Q: Which surface of the target, a bacterial glutaredoxin family protein, does this nanobody cover?

A: The modelled site spans several strands and the neighbouring helices and loops, mixing hydrophobic side chains with polar and charged ones. All structures and effects on binding here are computed, and none has been tested by experiment.

Q: Here are the sequences, each numbered sequentially, with no antibody numbering scheme.

Target: MNQVVVYSKPDCGLCDELKAQLQRLQRVHPFEWREVNILENAVAYEKFKEEIPVVFINGKKAFKYHLDEEEFLKRLRRAR

Starting binder: EVQLVESGGGLVQAGGSLRLSCVASGIKSSQSFLAWYRQPPGNERDWVATISNGTITYADSVKGRFTVSRDNAKNTLYLQMNSLEPEDTATYYCWDWQEIIWGQGTLVTVSS

This is the structural model for those sequences.
């Protein structure tokens, strides 16, 4: 099963929207996803503080700010 | 600052076992979010297993054959691979989701 990680922070509207989008997609498509709070991770904070939410798929950065569902599903199939 | 180094790869016959190690330097968090990936020759990197806050999950292709464990005193993540098959041939990488860093990889070759 593909591993999806979202780098986010509290009080982030775009982050909340993207997480809700992932929850909806997960109901129909098999993948696992997890959140990393950049306020608790100095490296993630320095890398992504101006780009959140950031989505990684299997260790590769795939999206920032917004998630394109069609492209997301294509990347899940490719990453297998 | 943070570096991941895999080891333990090699040549093994089908049905054999290997234990891979991923040694991390500079990681001090009690909450670990690490993963094993593998890249078969000529293919993209595939997920193998993840450990997150003590919960371990496995790809279906390795369930029951591979076991992840961790030695916190040595900052080492292990992958015990049993009942190896030729399709397990790949370069195995560890990945740290919090430090956003890959190891250099260790090659596992399973011959029939």
């Amino acid at each position: 099963m593909n591993q999806v990680v979202v780098y986010s922070k509290p009080d982030c509207g775009l982050c909340d929207e993207l997480k809700a989008q992932l929850q909806r997609l997960q109901r129909v498509h098999p993948f696992e996803w997890r959140e990393v709070n950049i306020l608790e991770n100095a490296v993630a904070y320095e890398k992504f503080k101006e780009e959140i939410p950031v989505v990684f798929i299997n260790g590769k950065k795939a999206f920032k700010y917004h998630l394109d569902e069609e492209e997301f599903l294509k990347r899940l199939r490719r990453a297998r | 600052e943070v570096q991941l180094v895999e080891s333990g790869g090699g040549l093994v016959q089908a049905g054999g076992s290997l234990r891979l190690s991923c040694v991390a330097s500079g990681i001090k968090s009690s909450q670990s979010f690490l993963a094993w990936y593998r890249q078969p020759p000529g293919n993209e990197r595939d997920w193998v297993a993840t450990i997150s806050n003590g919960t371990i999950t496995y790809a279906d292709s390795v369930k029951g054959r591979f076991t992840v464990s961790r030695d916190n005193a040595k900052n080492t993540l292990y992958l015990q691979m049993n009942s190896l098959e030729p399709e397990d041939t790949a370069t195995y990488y560890c990945w740290d989701w919090q430090e956003i860093i890959w190891g250099q990889g260790t090659l596992v070759t399973v011959s029939s």

Substitutions are always in the binder, beginning with F33E in CDR1. Is it better, worse or a tie?

A: The starting binder has no reliable pose, so what its residues touch, F33 included, is unknown. F33E is predicted to be worse. It trades an aromatic ring for a negative charge, but its pose is also uncertain, so contacts offer no explanation.

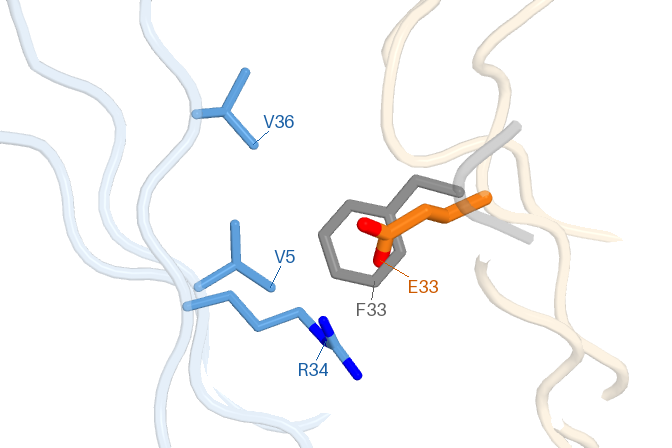
F33E with target V5, R34 and V36, showing the old side chain in gray, the new one in orange and target residues in blue. Each close-up shows one of several predicted models, with close polar atoms joined by dashes; the text goes by what most predictions agree on, which may be fewer bonds.

Q: Does W97G, in CDR3, sacrifice binding strength?

A: Yes, predicted strength falls relative to the start. Glycine removes a large ring and may loosen the loop, though no dependable pose confirms that.

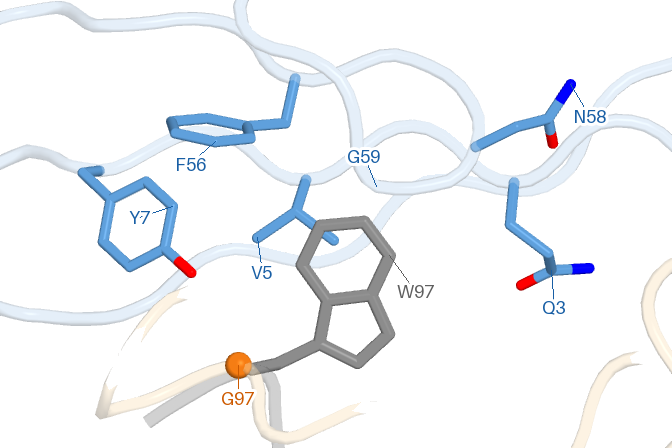
W97G with target Q3, V5, Y7, F56, N58 and G59.

Q: Tell me whether S52R+W97M, in CDR2 and CDR3, affects binding.

A: It seems to: modelled binding weakens. The placement stays uncertain, and the added charge can't be separated from the lost ring.

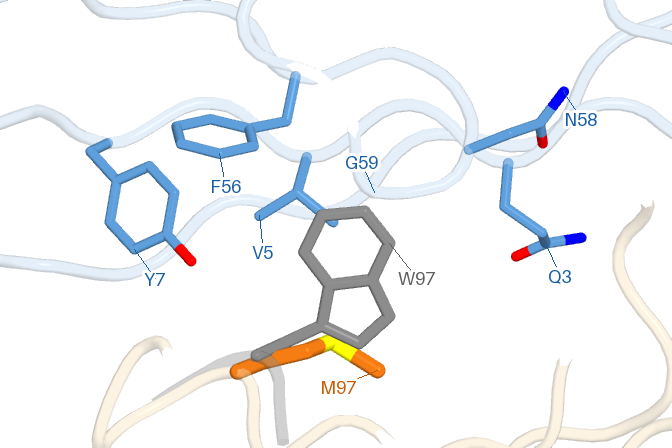
W97M with target Q3, V5, Y7, F56, N58 and G59.

Q: How would you tag S52R+I100G, which pairs that arginine with a CDR3 glycine: better, worse or a tie?

A: Worse than the start, by prediction. No clear pose emerges, and either substitution could be responsible.

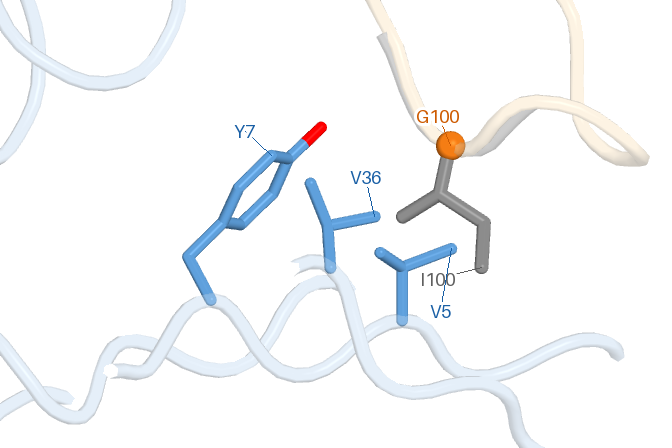
I100G with target V5, Y7 and V36, the old binder laid onto the new pose.

Q: Does W97Q cost binding strength?

A: Yes, it is expected to, with the pose still unresolved. Since glycine and glutamine both do worse, the tryptophan's broad ring may be useful.

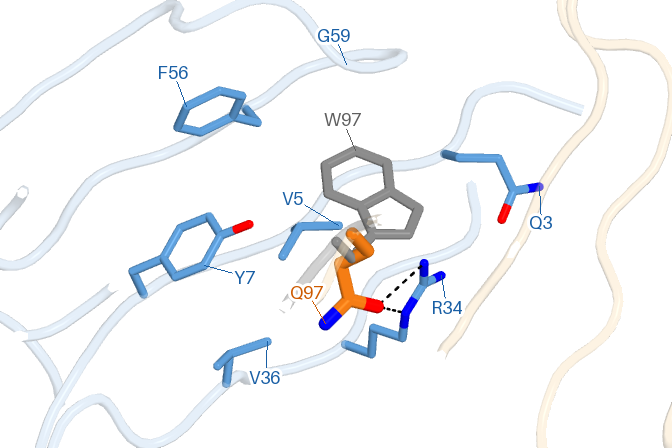
W97Q with target residues including V5, Y7, R34 and F56.

Q: Does Q98D, next along CDR3, affect binding?

A: Apparently so: computed binding weakens. A neutral amide becomes a shorter acid, but there are no trustworthy contacts to say why that matters.

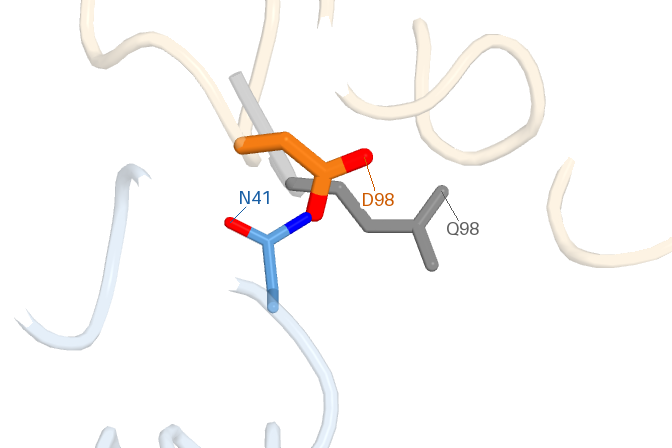
Q98D with target N41.

Q: Is Q98V+I100D better, worse or a tie?

A: It is predicted to be worse. Position 98 turns hydrophobic while 100 turns charged, and the unsettled pose singles out neither.

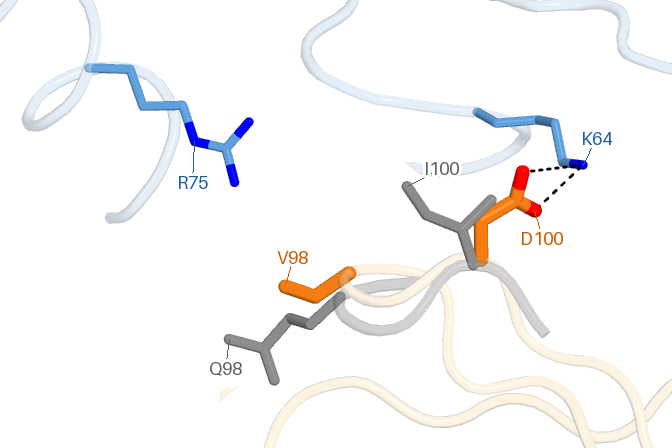
Q98V+I100D with target K64 and R75, the old binder laid onto the new pose.

Q: Does T50S+I100D, which also trims a methyl group from CDR2, give up strength?

A: Yes, in the predictions. Both designs with D100 fall behind the start, but neither isolates it or docks convincingly.

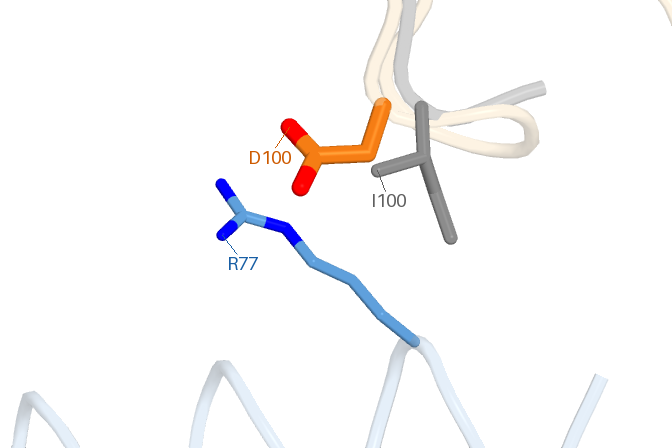
I100D with target R77, the old binder laid onto the new pose.

Q: Tell me whether S52K changes binding.

A: It seems to: predicted binding weakens. A long, positive side chain may suit this position poorly, although the pose is too doubtful to show why.

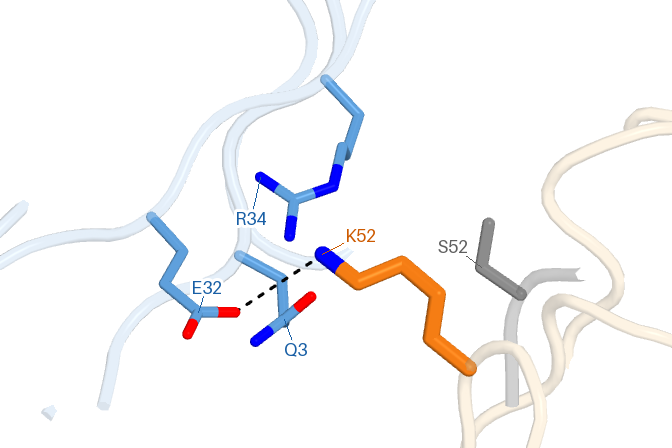
S52K with target Q3, E32 and R34.

Q: Which tag fits I100H: better, worse or tie?

A: Worse, as modelled, and again without a firm pose. Histidine's greater polarity or different shape could be the cause. The starting binder remains the current lead.

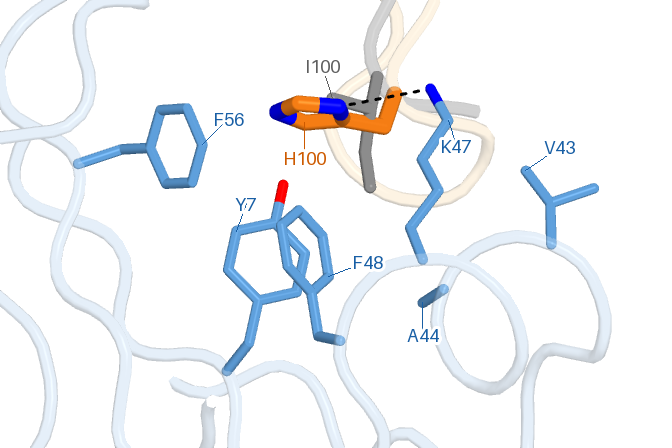
I100H with target Y7, V43, A44, K47, F48 and F56.

Q: Does Q31L, in CDR1, sacrifice binding strength?

A: No, predicted strength improves greatly, and this design becomes the current lead. The binder now has a defined pose, yet L31 makes no consistent contact with the target. Leucine may act indirectly, perhaps by shaping the loops, but its contacts don't explain the gain.

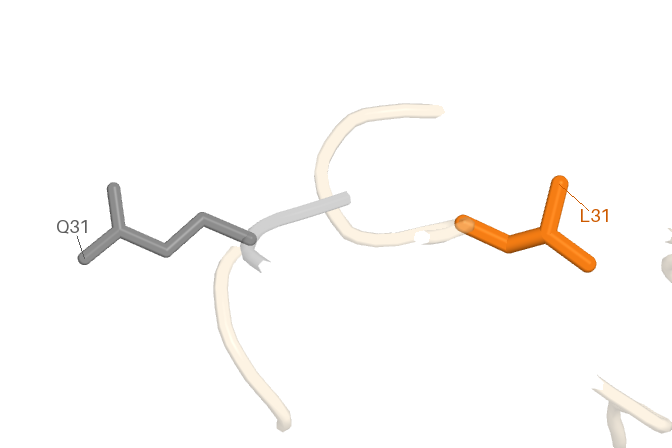
Q31L, the old binder laid onto the new pose, with no target residue close enough to draw.

Q: In that lead, binder L34 in CDR1 has no lasting target contact, and S52 only grazes target R34. Does L34M+S52W affect binding?

A: It seems to: modelled binding improves, and both substitutions join Q31L in the current lead. W52 lies against target V5, R34 and V36, while M34 has no regular partner. Binder T50 gains a hydrogen bond to target Q3, and binder W97 meets target G59 while leaving target R34. Binder W95 loses target V5, and binder Q98 loses a hydrogen bond to target N41.

The tryptophan plausibly helps by covering the valines and the arginine's hydrocarbon stem, but a contribution from M34 can't be excluded.

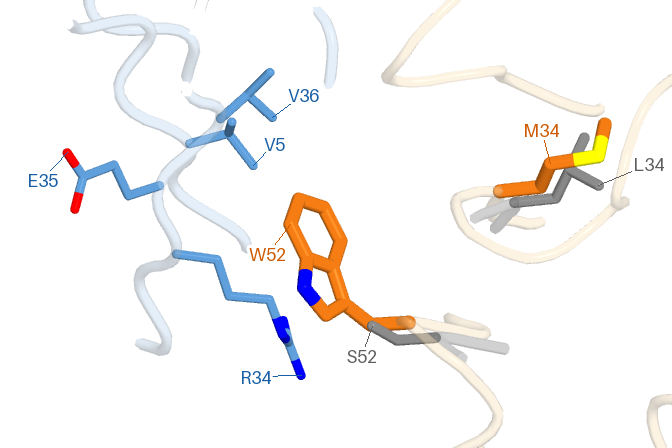
L34M+S52W with target V5, R34, E35 and V36.

Q: W52L replaces the ring lying on target V5, R34 and V36. Better, worse or a tie?

A: Far worse, by prediction, so W52 stays. The pose shifts, and L52 rests on target Q3, E32 and R34, away from the valines. Binder Y37 trades its hydrogen bond to target N58 for one to the backbone of target G59, which it also packs against, and binder T50 leans on target Q3. The salt bridge from binder D46 to target R80 goes, as does the contact of binder W47 with target M1. Hydrophobicity alone seems insufficient here, and the ring's breadth probably matters.

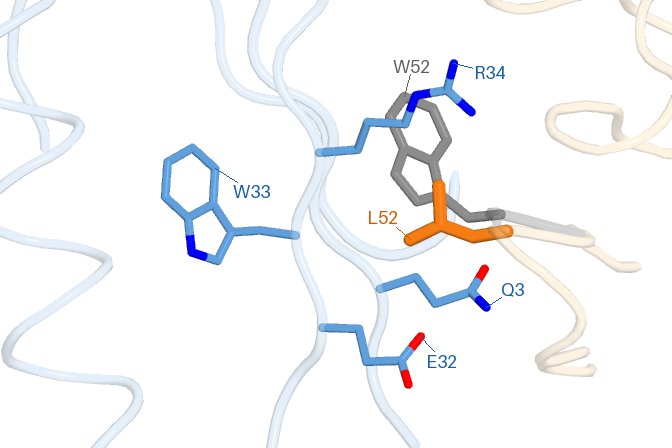
W52L with target Q3, E32, W33 and R34, the old binder laid onto the new pose.

Q: Binder Q98 has a backbone hydrogen bond with target N41, and binder I100 nestles among target Y7, A44, K47, F48 and F56. Does Q98F+I100F sacrifice strength?

A: Yes, the predicted loss is large, and the binder no longer finds a reliable pose. Phenylalanine at 100 may be too bulky for that aromatic pocket, though F98 could also be responsible.

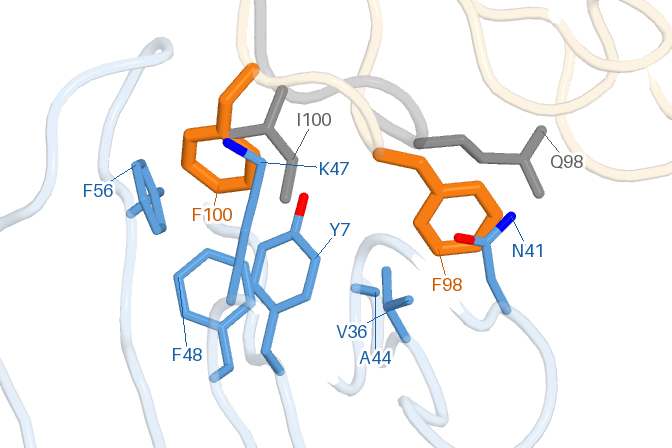
Q98F+I100F with target residues including Y7, V36, N41, F48 and F56.

Q: W52R+I100L changes both the ring on the target's valines and the isoleucine in its aromatic pocket. Tell me whether binding is affected.

A: It appears so: computed binding weakens sharply, and the pose becomes uncertain. Losing W52 could be enough, given W52L, so this says little about leucine at 100 by itself.

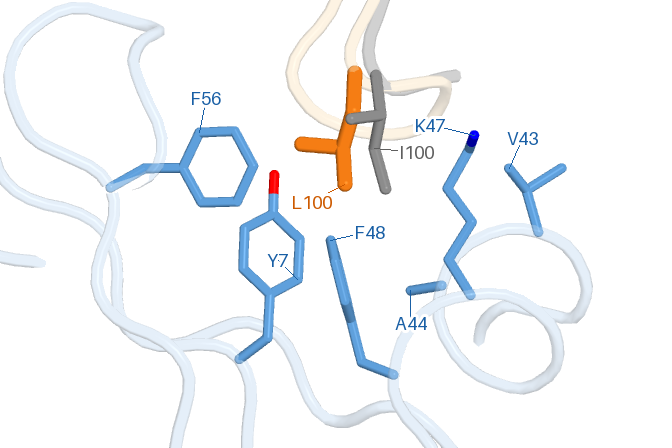
I100L with target residues including Y7, F48 and F56, the variant laid onto the earlier design's pose.

Q: Q98I changes the residue with the backbone hydrogen bond to target N41. Better, worse or a tie?

A: Better, by prediction, and Q98I is carried into the current lead. I98 packs against target V36, N41 and V43. Binder W97 picks up target Q3, and binder E99 gains a backbone hydrogen bond with target K47. Binder T50 loses its hydrogen bond to target Q3, and binder I100 its contact with target A44. The likely benefit is that a branched hydrocarbon covers the target's valines better than polar glutamine does.

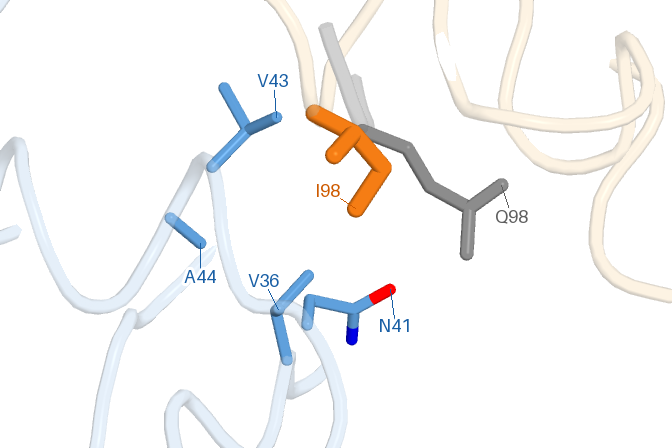
Q98I with target V36, N41, V43 and A44.

Q: Binder I100 now touches target Y7, K47, F48 and F56. Does I100K cost binding strength?

A: Yes, a great deal in the predictions, and no dependable pose remains. Lysine would bring a positive charge into a largely hydrophobic pocket beside target K47, which is probably unfavorable on both counts.

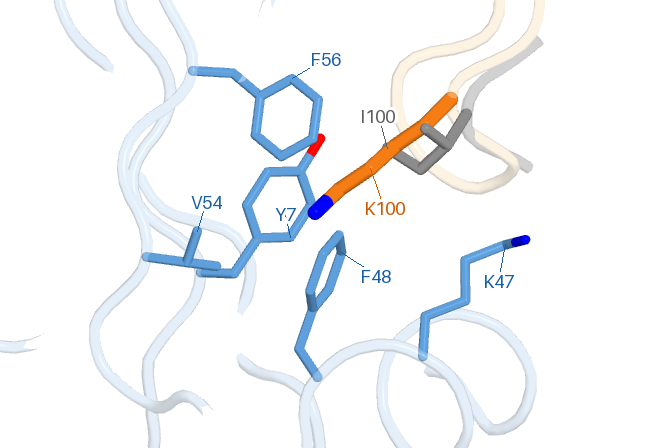
I100K with target Y7, K47, F48, V54 and F56, the variant laid onto the earlier design's pose.

Q: In the current lead, W97 covers target Q3, V5, N58 and G59 and has a backbone hydrogen bond with target Y7. Does W97G affect binding in this setting?

A: It seems to: modelled binding weakens. G97 keeps the backbone bond but none of the packing. Binder F33 now meets target V5, R34 and V36, while binder W52 loses target V5, binder W95 loses target F56, and binder Y37 loses its hydrogen bond to target N58. The ring at 97 apparently supports neighbouring contacts as well as making its own.

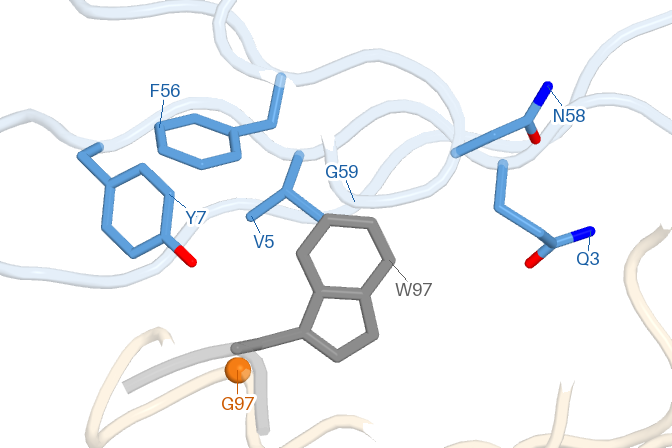
W97G with target Q3, V5, Y7, F56, N58 and G59.

Q: T50I+W97F alters that same tryptophan along with binder T50, which just brushes target Q3 and R34. Better, worse or a tie?

A: It is predicted to be far worse. I50 packs against target Q3. F97 keeps target V5 and the backbone bond with target Y7, but no longer reaches target Q3, N58 or G59. Binder W47 gains a hydrogen bond to the backbone of target M1, and binder Y37 again loses its bond to target N58. The smaller ring may explain part of this, but removing the ring altogether costs less, so I50 or the combination may matter too.

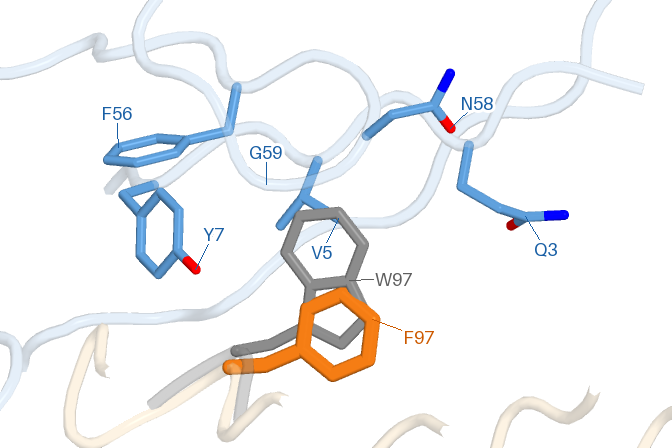
W97F with target Q3, V5, Y7, F56, N58 and G59.

Q: Which design is best overall?

A: Q31L+L34M+S52W+Q98I. It is predicted to bind far better than the start, with a confidently modelled interface.

Its sequence: EVQLVESGGGLVQAGGSLRLSCVASGIKSSLSFMAWYRQPPGNERDWVATIWNGTITYADSVKGRFTVSRDNAKNTLYLQMNSLEPEDTATYYCWDWIEIIWGQGTLVTVSS

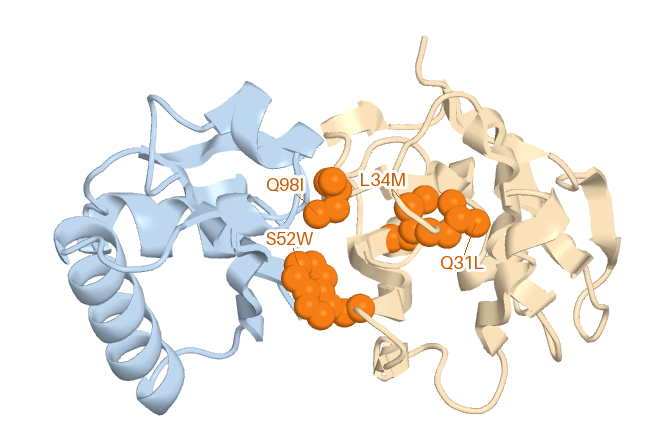
The whole final complex, with the target pale blue, the binder pale orange and the side chains that differ from the start as orange spheres.

Q: What does this target want from a binder?

A: The predictions favor broad aromatic rings over its strands: binder W52 on target V5, R34 and V36, and binder W97 on target Q3 and V5 and the loop at N58 and G59. They also favor branched hydrophobic side chains in CDR3, with I98 against target V36, N41 and V43, and binder I100 among target Y7, K47, F48 and F56. Leucine at binder position 31 is strongly favored despite having no consistent contact.

Around that core, binder W95, W102 and W47 add packing, and binder Y37, T57 and E99 form hydrogen bonds with target N58, R34 and K47, respectively. Binder D46 forms a salt bridge with target R80. None of these supporting positions is varied, so their preferences are unknown.

The predictions argue against shrinking the tryptophan at 52 or 97 and against putting charge at 100. Every design that replaces I100 fares worse, even with a hydrophobic residue, though only histidine and lysine are tried there alone.